The target is a carbonic anhydrase from Planctomycetia.

Target sequence: MPDTPDTAPTAPPDRSREPGQGLTKEEALHRLLEGHWRYLENSRLQRTVTAADRGLHAQGQYPFAALLGCADSRVAPELIFDQGQGDLFVVRVAGNIIGLSGLASLEYAVQNLGVRLIVVMGHENCGAVKAALDVHDAPGPIGYLLREIAPAVEVARTAPGPLLDRAVECNVKHTVNNILERSETLKKYVDDGQLRVVGIVYRLSSGDIEFHATAG

Starting minibinder: MSIKEKIREIIRSDKSPKEKVEELKKIKGVEVNEKGDFPSLFYAEKGFHYVELKYDDKTFIYPLS

Predicted structure:
């Protein structure tokens, strides 16, 4: 069998079925930015989910990034970043706060799925943050939500500009800090240069994303 | 035309990444963050084409190509 050089270009390795799709924190961010640009320009990719796709999804997941976002019905991460089924590991909770189950989910994405980018996404006119401006506590599980947001609201009161906007921004920063304070595992990945955590605010009115925090 | 629309027109154009950065620097009220965590020219040399901008006391990152 001849060992002659193959003059035809070899196909690049298919990394779509590898942990984190083989992407570094920088490559993952770049892919999200490109997808968000397509969203802004109304040039989203045409996506279908075939029977073959469903078969592959049933065998495993290979997200390239994790996102902690608000549960708000207007803030669907796959749409905003123009990504397909299986591309993002998504945690959504009102007010994009980080509790134990969310933290465990993010650790799983990084440790077990090879994700190297976490995005904390707050958004313009967040109802949970707005509720926390008026009330810092309440009976039942919603009180936990308000208490988790309240420190960010207190910081926001000292900043110039519209209070709700500042509170949304501060809540994103606070959540990024909480992730790293509450997870020794994620903090180590960040300190070792493997993981990036970014905090952004999505503007409902324009579709823009604003960057407010970064670690790693 | 707003600062945001001026930026988007430059990003949308067919100019090179370097040319887009130079045009962005000319917009009054826009700072290109060359020393931040996402330096525009450094990432272009590493094969990533995006730019970090600050305006209205907020930071934005846009693709250059």
């Amino acid at each position: 069998m001849p060992d002659t050089p193959d003059t035809a270009p070899t196909a690049p390795p298919d990394r779509s079925r590898e942990p984190g799709q083989g992407l570094t924190k920088e490559e993952a961010l770049h892919r999200l930015l490109e997808g968000h640009w397509r969203y802004l320009e109304n040039s989203r990719l045409q996506r279908t989910v075939t029977a073959a796709d469903r078969g592959l999804h049933a065998q495993g997941q290979y997200p390239f990034a994790a996102l902690l976002g608000c549960a708000d019905s207007r803030v669907a991460p796959e749409l905003i970043f123009d990504q397909g089924q299986g591309d993002l590991f998504v945690v959504r909770v009102a007010g994009n706060i980080i509790g134990l189950s969310g933290l465990a989910s993010l650790e799983y994405a990084v440790q077990n799925l090879g994700v190297r980018l976490i995005v904390v996404m707050g958004h313009e006119n967040c109802g949970a943050v707005k509720a926390a401006l008026d009330v810092h506590d309440a009976p039942g599980p919603i009180g936990y939500l308000l208490r988790e947001i309240a420190p960010a609201v207190e910081v926001a009161r000292t900043a110039p500009g519209p209070l709700l906007d500042r509170a949304v921004e501060c809540n994103v920063k606070h959540t990024v800090n909480n992730i790293l304070e509450r997870s020794e595992t994620l903090k180590k990945y960040v300190d070792d240069g493997q993981l990036r955590v970014v905090g952004i605010v999505y503007r409902l009115s324009s579709g823009d994303i604003e960057f407010h925090a970064t670690a790693g | 035309m707003s600062i945001k629309e001026k930026i988007r027109e430059i990003i949308r154009s067919d100019k090179s990444p370097k040319e887009k950065v130079e045009e962005l620097k000319k917009i009054k009220g826009v700072e290109v963050n060359e020393k931040g965590d996402f330096p525009s020219l450094f990432y272009a040399e590493k094969g990533f084409h995006y730019v970090e901008l600050k305006y209205d006391d907020k930071t934005f990152i846009y693709p250059l190509s």

Every structure and change in binding described here comes from a computational prediction, with nothing measured in the lab.

The first variant changes the binder's His49 to Ala, at a loop position with no steady hold on the target. It is a better predicted binder than the starting design and becomes the baseline. The backbone of Ala49 hydrogen bonds to target His30, and the binder's Tyr50 now reaches target Leu29. A smaller side chain may let the loop settle closer to this helix.

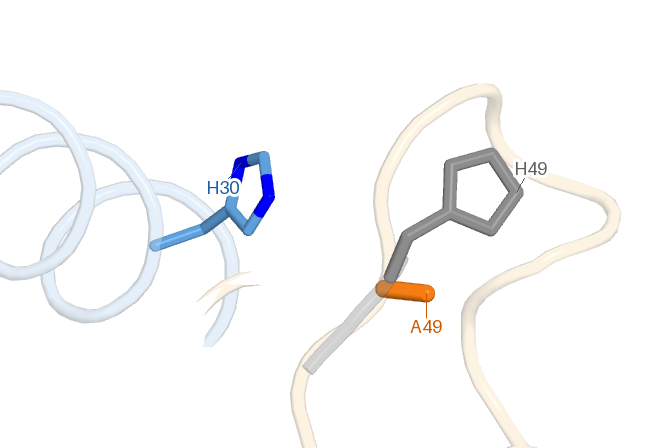
His49 to Ala beside target His30, with the old side chain in gray, the new one in orange and the target's residues in blue. Dashes in these pictures mark polar contacts in a single prediction; the text goes by what most predictions agree on, which may be fewer bonds.

The next variant combines Phe38 to Tyr, Ser40 to Ala, Phe48 to Tyr and Thr59 to Glu. In the baseline, Phe38 lies against target Leu29, Val198, Phe211 and Thr214, and Ser40 has no lasting contact. Phe48 rests on target Glu27 and His30, while strand residue Thr59 meets target Phe211 through both packing and a backbone hydrogen bond.

The combination comes out far behind in the prediction. Tyr38 moves to target Glu26 and Arg196, and Glu59 keeps the backbone bond but loses the packing. A hydroxyl may be unwelcome in the largely nonpolar site that Phe38 filled, though the four replacements cannot be judged separately.

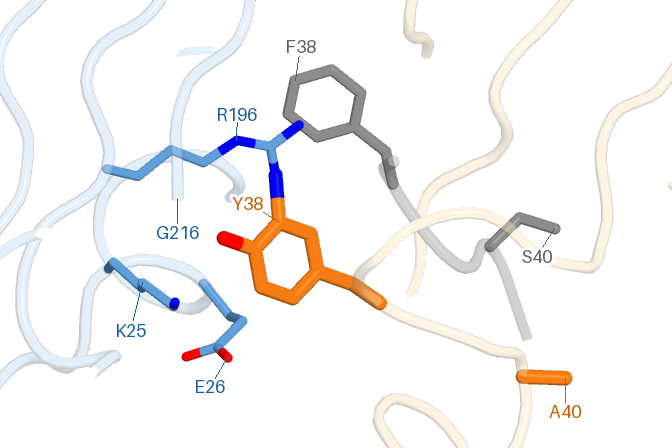
Phe38 to Tyr and Ser40 to Ala near target Glu26 and Arg196, with the old binder overlaid on the new pose.

Pro63 to Lys alters a residue in the binder's third strand that sits against target Leu33, Glu34 and Trp37. By the model, this variant is much less likely to bind, and it has no reliable docked position. Proline's compact, rigid ring probably fits beside the tryptophan in a way that a long, charged chain cannot.

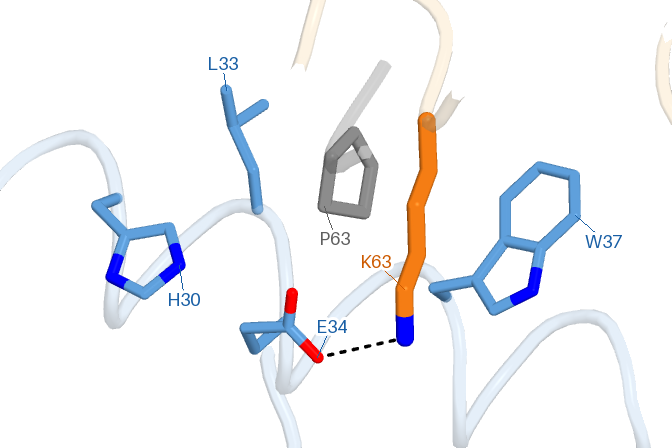
Pro63 to Lys, with target His30, Leu33, Glu34 and Trp37.

Another variant makes Ile11 to Asp, Phe48 to Ser, Pro63 to Met and Ser65 to His. Ile11, in the binder's first helix, shares target Trp37 with Pro63. Phe48 leans on target Glu27 and His30, and Ser65 hydrogen bonds to that same histidine.

This set underperforms badly in silico, and the model cannot place it with confidence. Disturbing several contacts along one target helix may simply remove too much support.

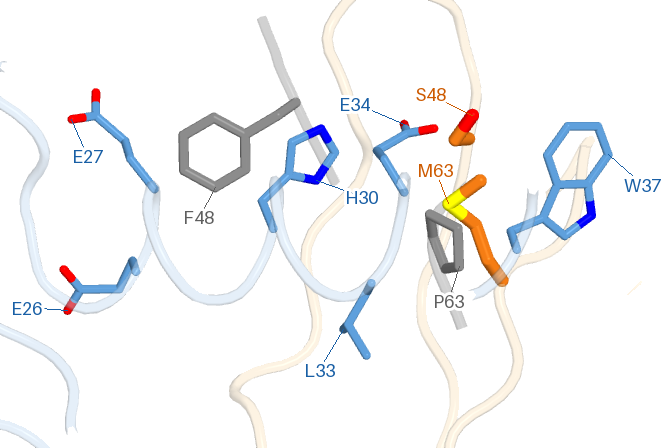
Pro63 to Met and Phe48 to Ser, with target Glu27, His30, Leu33 and Trp37.

Thr59 to Ser removes a methyl group from the strand residue that pairs with target Phe211 and packs against it. The replacement is expected to reduce affinity. Ser59 preserves the backbone hydrogen bond, but the packing disappears. Threonine's branched side chain likely helps both by touching the phenylalanine and by favoring a strand conformation.

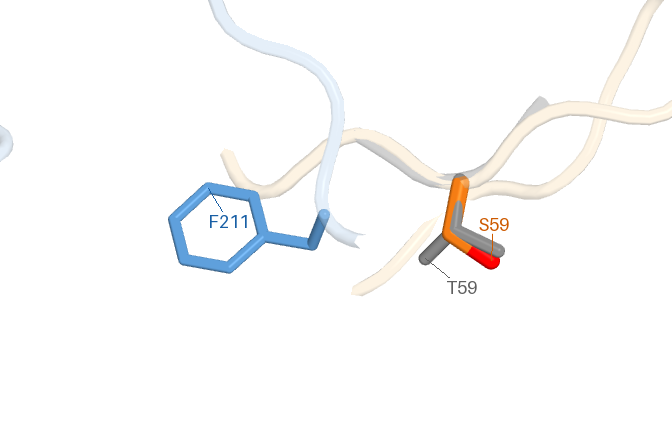
Thr59 to Ser next to target Phe211.

Arg8 to Lys, Ile11 to Gln, Phe48 to Leu and Phe60 to Trp are tried together. Helix residue Arg8 lies on target Trp37 and Leu40 and forms a salt bridge with target Asp208. Ile11 also touches Trp37, Phe48 covers target Glu27 and His30, and Phe60 contacts target Glu210.

The result is a far poorer predicted binder with no convincing placement. A polar glutamine beside Trp37 is one plausible cause, but the other replacements could contribute.

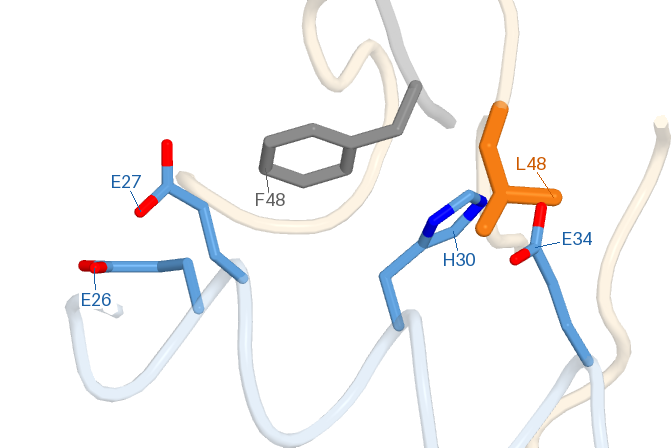
Phe48 to Leu near target Glu27 and His30, with the variant overlaid on the baseline pose.

In the binder's first helix, Arg12 to Tyr replaces the residue that forms a salt bridge with target Glu41. The variant falls well behind in the prediction, and the model finds no dependable way to dock it. Tyrosine cannot supply a positive charge, which suggests that this pairing helps hold the helix on the target.

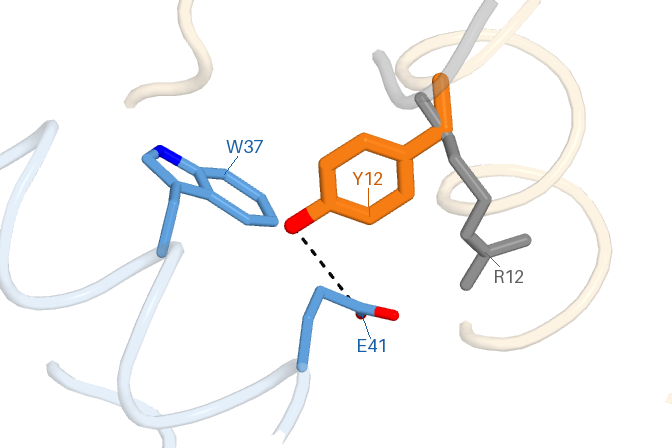
Arg12 to Tyr, with target Trp37 and Glu41.

Ile61 to Leu reshapes a third-strand side chain that contacts target Leu33 and Phe211. It outperforms the baseline in silico and takes its place, alongside the Ala49 already present. Leu61 keeps those partners and adds target Leu29. The binder's Arg8 also shifts from target Asp208 to Glu41 and the backbone of Leu40. Leucine branches farther from the backbone than isoleucine does, which may let it fill this hydrophobic patch more fully.

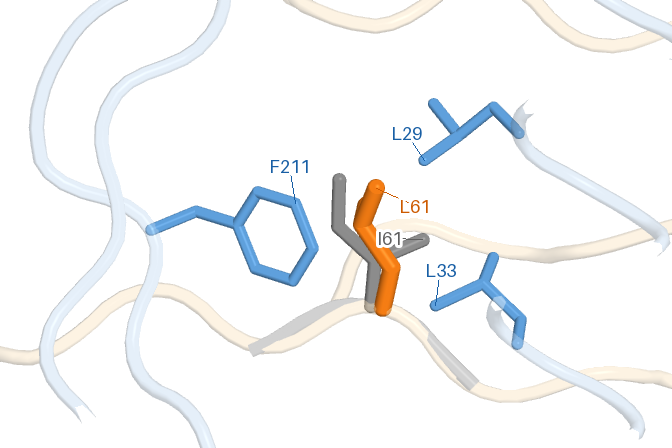
Ile61 to Leu among target Leu29, Leu33 and Phe211.

The following variant carries the binder replacements Asp37 to Thr, Pro39 to Asp, Thr59 to Arg and Pro63 to Trp. The two loop residues only graze the target, Asp37 at Thr214 and Pro39 at Glu26 and Arg196. Thr59 pairs with target Phe211, and Pro63 nestles against target Leu33, Glu34 and Trp37.

Predicted affinity drops sharply, and no trustworthy pose emerges. Positions 59 and 63 have each proved sensitive alone, so large side chains there are reasonable suspects.

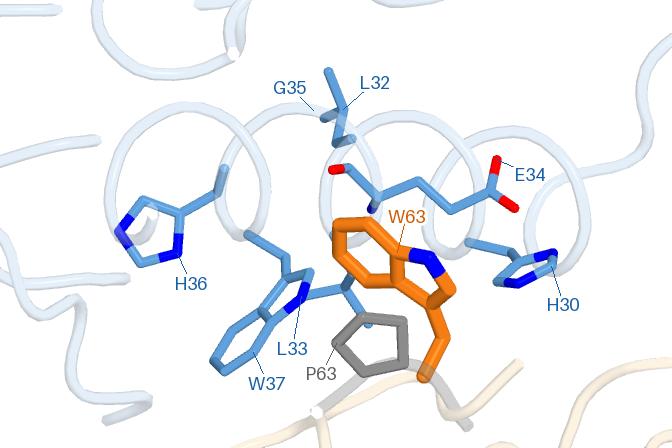
Pro63 to Trp near target Leu33, Glu34 and Trp37, with the variant overlaid on the baseline pose.

Next come Lys4 to His, Phe38 to Leu, Ala49 to Gly and Leu61 to Arg. Helix residue Lys4 forms a salt bridge with target Asp208, and Phe38 contacts target Val198, Phe211 and Thr214. Ala49 holds target His30, while Leu61 fills the patch at target Leu29, Leu33 and Phe211.

The model rates this variant much less likely to bind and docks it differently. His4 moves to target Trp37, Leu38 loses Val198, and Gly49 lets go of His30. Arg61 leaves the target's leucines and forms a salt bridge with Asp208. A charge in the hydrophobic patch could drive the rearrangement, although that replacement is not tested alone.

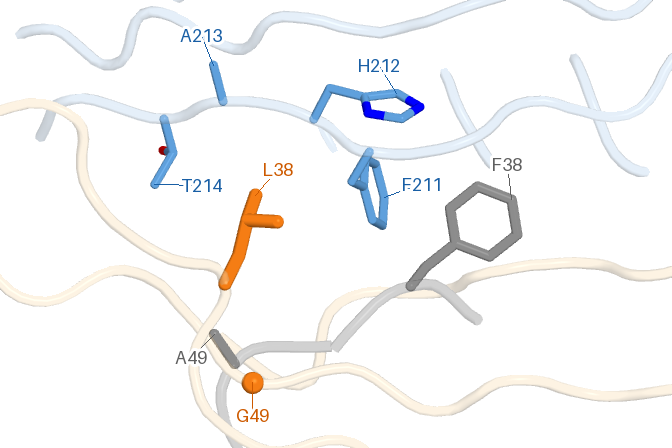
Phe38 to Leu and Ala49 to Gly, with target Phe211 and Thr214 and the old binder overlaid on the new pose.

Tyr43 to Leu, Glu45 to Leu, Leu61 to Glu and Pro63 to Leu make up another set. In the binder's loop, Tyr43 brushes target His30 and Glu45 has no regular partner. Leu61 and Pro63 between them cover target Leu29, Leu33, Glu34, Trp37 and Phe211.

This variant is a much poorer predicted binder, and its position on the target is unresolved. Burying a carboxylate at position 61 would probably be costly, and the proline is lost as well.

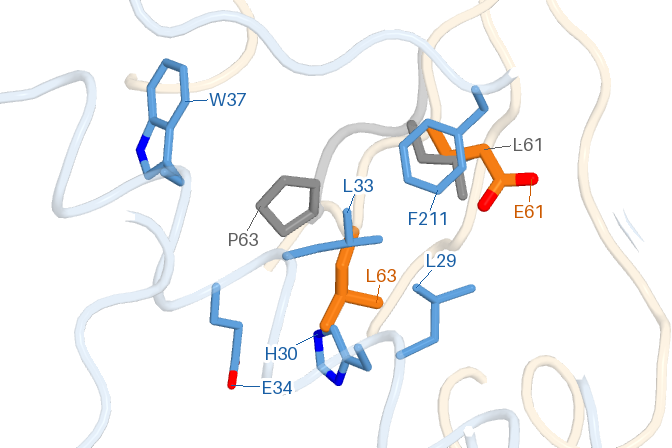
Pro63 to Leu and Leu61 to Glu near target Leu33, Trp37 and Phe211, with the variant overlaid on the baseline pose.

Arg8 to Met changes a helix residue that now rests on target Trp37, hydrogen bonds to the backbone of target Leu40 and pairs with target Glu41. It underperforms by a wide margin in silico. Met8 retains only the tryptophan contact, and farther away the binder's Ala49 loses its hydrogen bond to target His30. This partly polar site may suit a purely nonpolar side chain poorly.

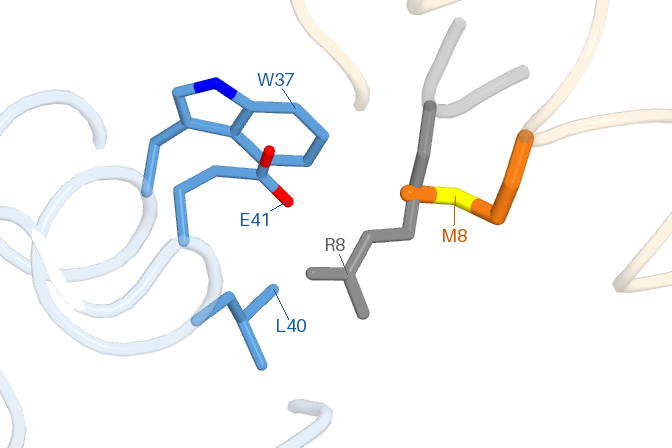
Arg8 to Met, with target Trp37, Leu40 and Glu41.

A further variant brings together Arg8 to Glu, Pro39 to Gly, Phe48 to Tyr and Phe60 to Tyr. Arg8 engages target Trp37, Leu40 and Glu41, and Pro39 lightly touches target Glu26 and Arg196. Phe48 has no steady contact in this baseline, while Phe60 lies along target Ile209 and Glu210.

Together they are expected to enhance affinity, and all four enter the baseline. Tyr60 keeps the same partners, Tyr48 stays free of the target, and Gly39 just grazes Arg196. Glu8 still touches Trp37 but sits near the like charge of target Asp208, so arginine's salt bridge is evidently dispensable in this setting. Elsewhere, the backbone of binder Phe38 gains a hydrogen bond to target Arg196, and binder Leu41 reaches target His30. Glycine may free the loop to make these contacts, but no single replacement can be credited.

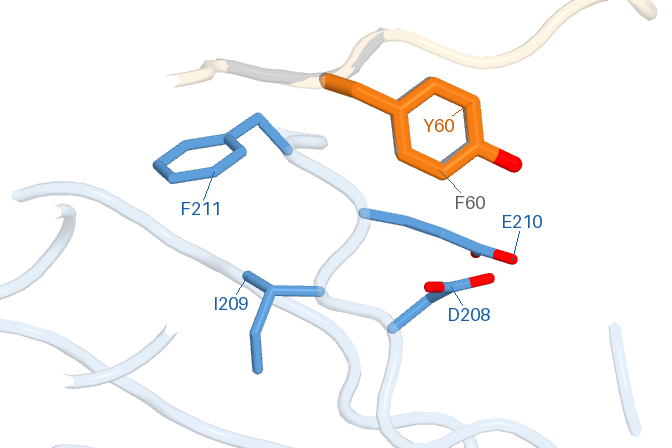
Phe60 to Tyr alongside target Asp208, Ile209, Glu210 and Phe211.

Phe38 to Val, Ser40 to Asn, Pro63 to Trp and Ser65 to Asn follow. Besides its bond to target Arg196, Phe38 now contacts target Val198, Phe211, Ala213 and Thr214. Pro63 remains against target Leu33, Glu34 and Trp37. The serines make only glancing contact, Ser40 with target Glu26 and Ser65 with target His30 and Glu34.

The prediction puts this variant far behind, without a credible docked arrangement. Valine may be too small for the phenylalanine's site, and tryptophan too large for the proline's.

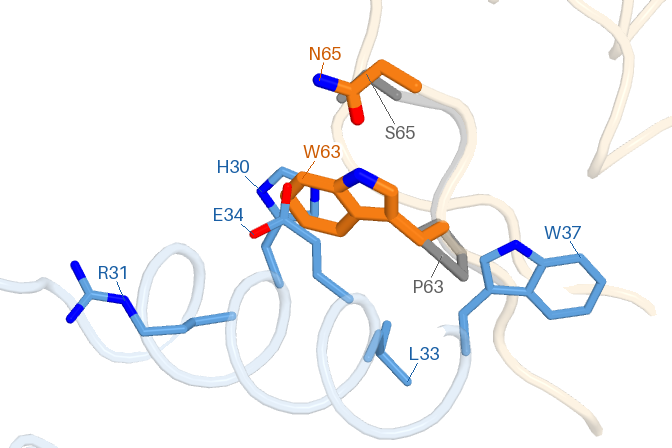
Pro63 to Trp and Ser65 to Asn near target His30, Glu34 and Trp37, with the variant overlaid on the baseline pose.

Gly39 to Val adds a branched side chain at a loop position that scarcely meets target Arg196. The model makes binding much less likely. Val39 finds no stable partner, and nearby binder Leu41 loses target Glu27 and His30. The effect is probably indirect, with valine disfavoring a loop shape that glycine allows.

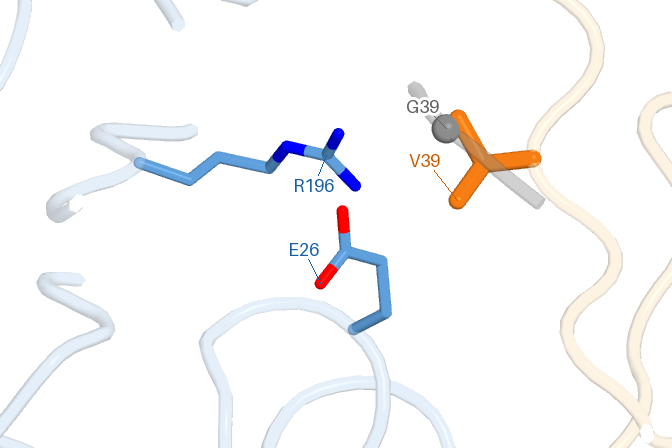
Gly39 to Val near target Glu26 and Arg196.

In the binder's second strand, Tyr50 to Gln replaces a ring that spans target Leu29, His30 and Leu33. This is expected to reduce affinity considerably. Gln50 hydrogen bonds to His30 and still touches Leu33, but both it and binder Leu61 lose Leu29. The new polar bond apparently cannot make up for the ring's broad nonpolar surface.

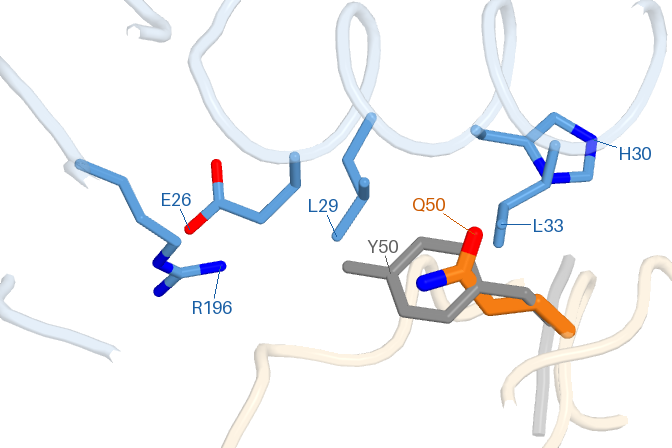
Tyr50 to Gln, with target Leu29, His30 and Leu33.

Ile11 to Asp, this time alone, changes the helix residue that presses on target Trp37. The variant strongly underperforms in silico. Asp11 hardly reaches the tryptophan, and binder Phe38 slips off target Val198, although Tyr48 picks up target Glu27 and His30. A short, charged side chain is likely a poor cover for the indole ring.

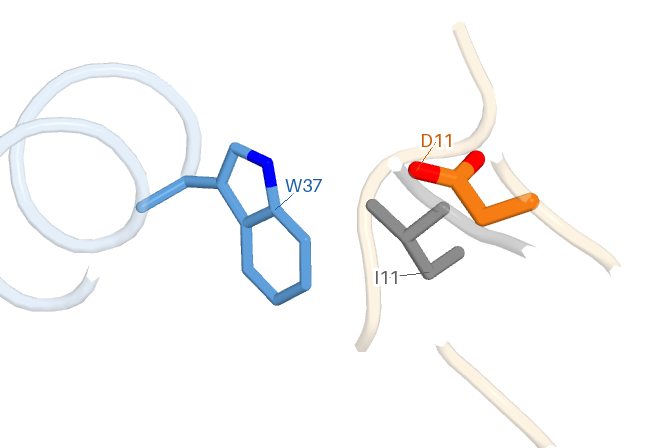
Ile11 to Asp beside target Trp37.

Another combination is Phe38 to Tyr, Leu41 to Met, Tyr60 to Asp and Pro63 to Glu. Phe38 occupies its site around target Val198 and Phe211, and loop residue Leu41 lies on target Glu26, Glu27 and His30. Tyr60 contacts target Ile209 and Glu210, and Pro63 meets target Leu33, Glu34 and Trp37.

It is a far poorer predicted binder, and the model settles on no firm pose. The new acids could be repelled by target Glu210 and Glu34, though their effect cannot be separated from the loop changes.

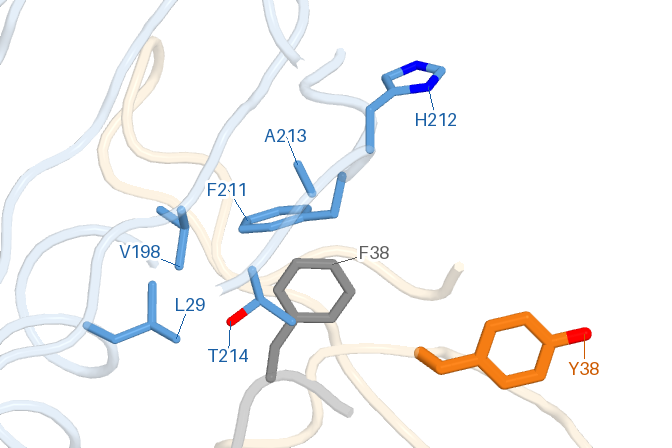
Phe38 to Tyr near target Val198, Phe211 and Thr214, with the variant overlaid on the baseline pose.

The best design overall carries His49 to Ala, Ile61 to Leu, Arg8 to Glu, Pro39 to Gly, Phe48 to Tyr and Phe60 to Tyr. It comes out far ahead of the starting minibinder in the prediction, with a confidently modelled interface.

Final minibinder: MSIKEKIEEIIRSDKSPKEKVEELKKIKGVEVNEKGDFGSLFYAEKGYAYVELKYDDKTYLYPLS

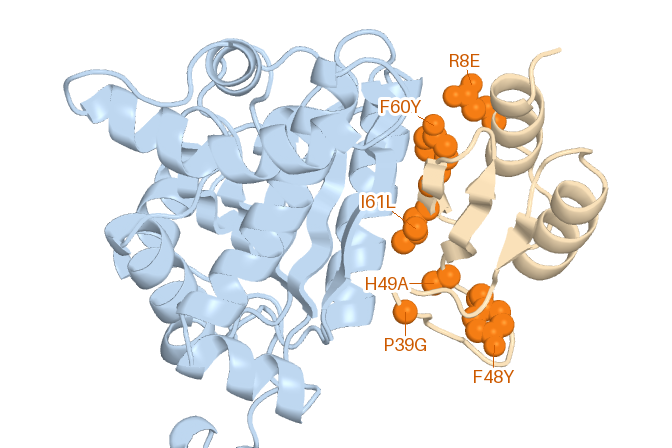
The whole final complex, with the target in pale blue, the binder in pale orange and the side chains that differ from the start as orange spheres.

For this target, the predictions favor a binder that pairs a strand with Phe211 and covers the nonpolar surface around it. On the binder, that means threonine over serine at 59, leucine at 61 and an aromatic ring at 50, with the latter two covering target Leu29 and Leu33. Target Trp37 is best served by hydrophobic Ile11 and compact Pro63, with binder Tyr62 alongside. The favored designs also keep Phe38 against target Val198 and Phe211 and an aromatic residue at 60, though neither position is tested alone.

Around that core, the model prefers alanine at 49 for a close approach to target His30, glycine over valine at 39, and a positive Arg12 facing target Glu41. Binder Lys4 and Lys58 add salt bridges to target Asp208 and Glu169. Position 8 accommodates arginine, or glutamate in the right company, while methionine fares poorly.

The predictions argue against putting charges into the hydrophobic contacts at 11, 61 and 63, replacing Pro63 with a larger residue, or trading the ring at 50 for a polar side chain. Where a new hydrogen bond or salt bridge comes at the cost of that core packing, predicted binding falls.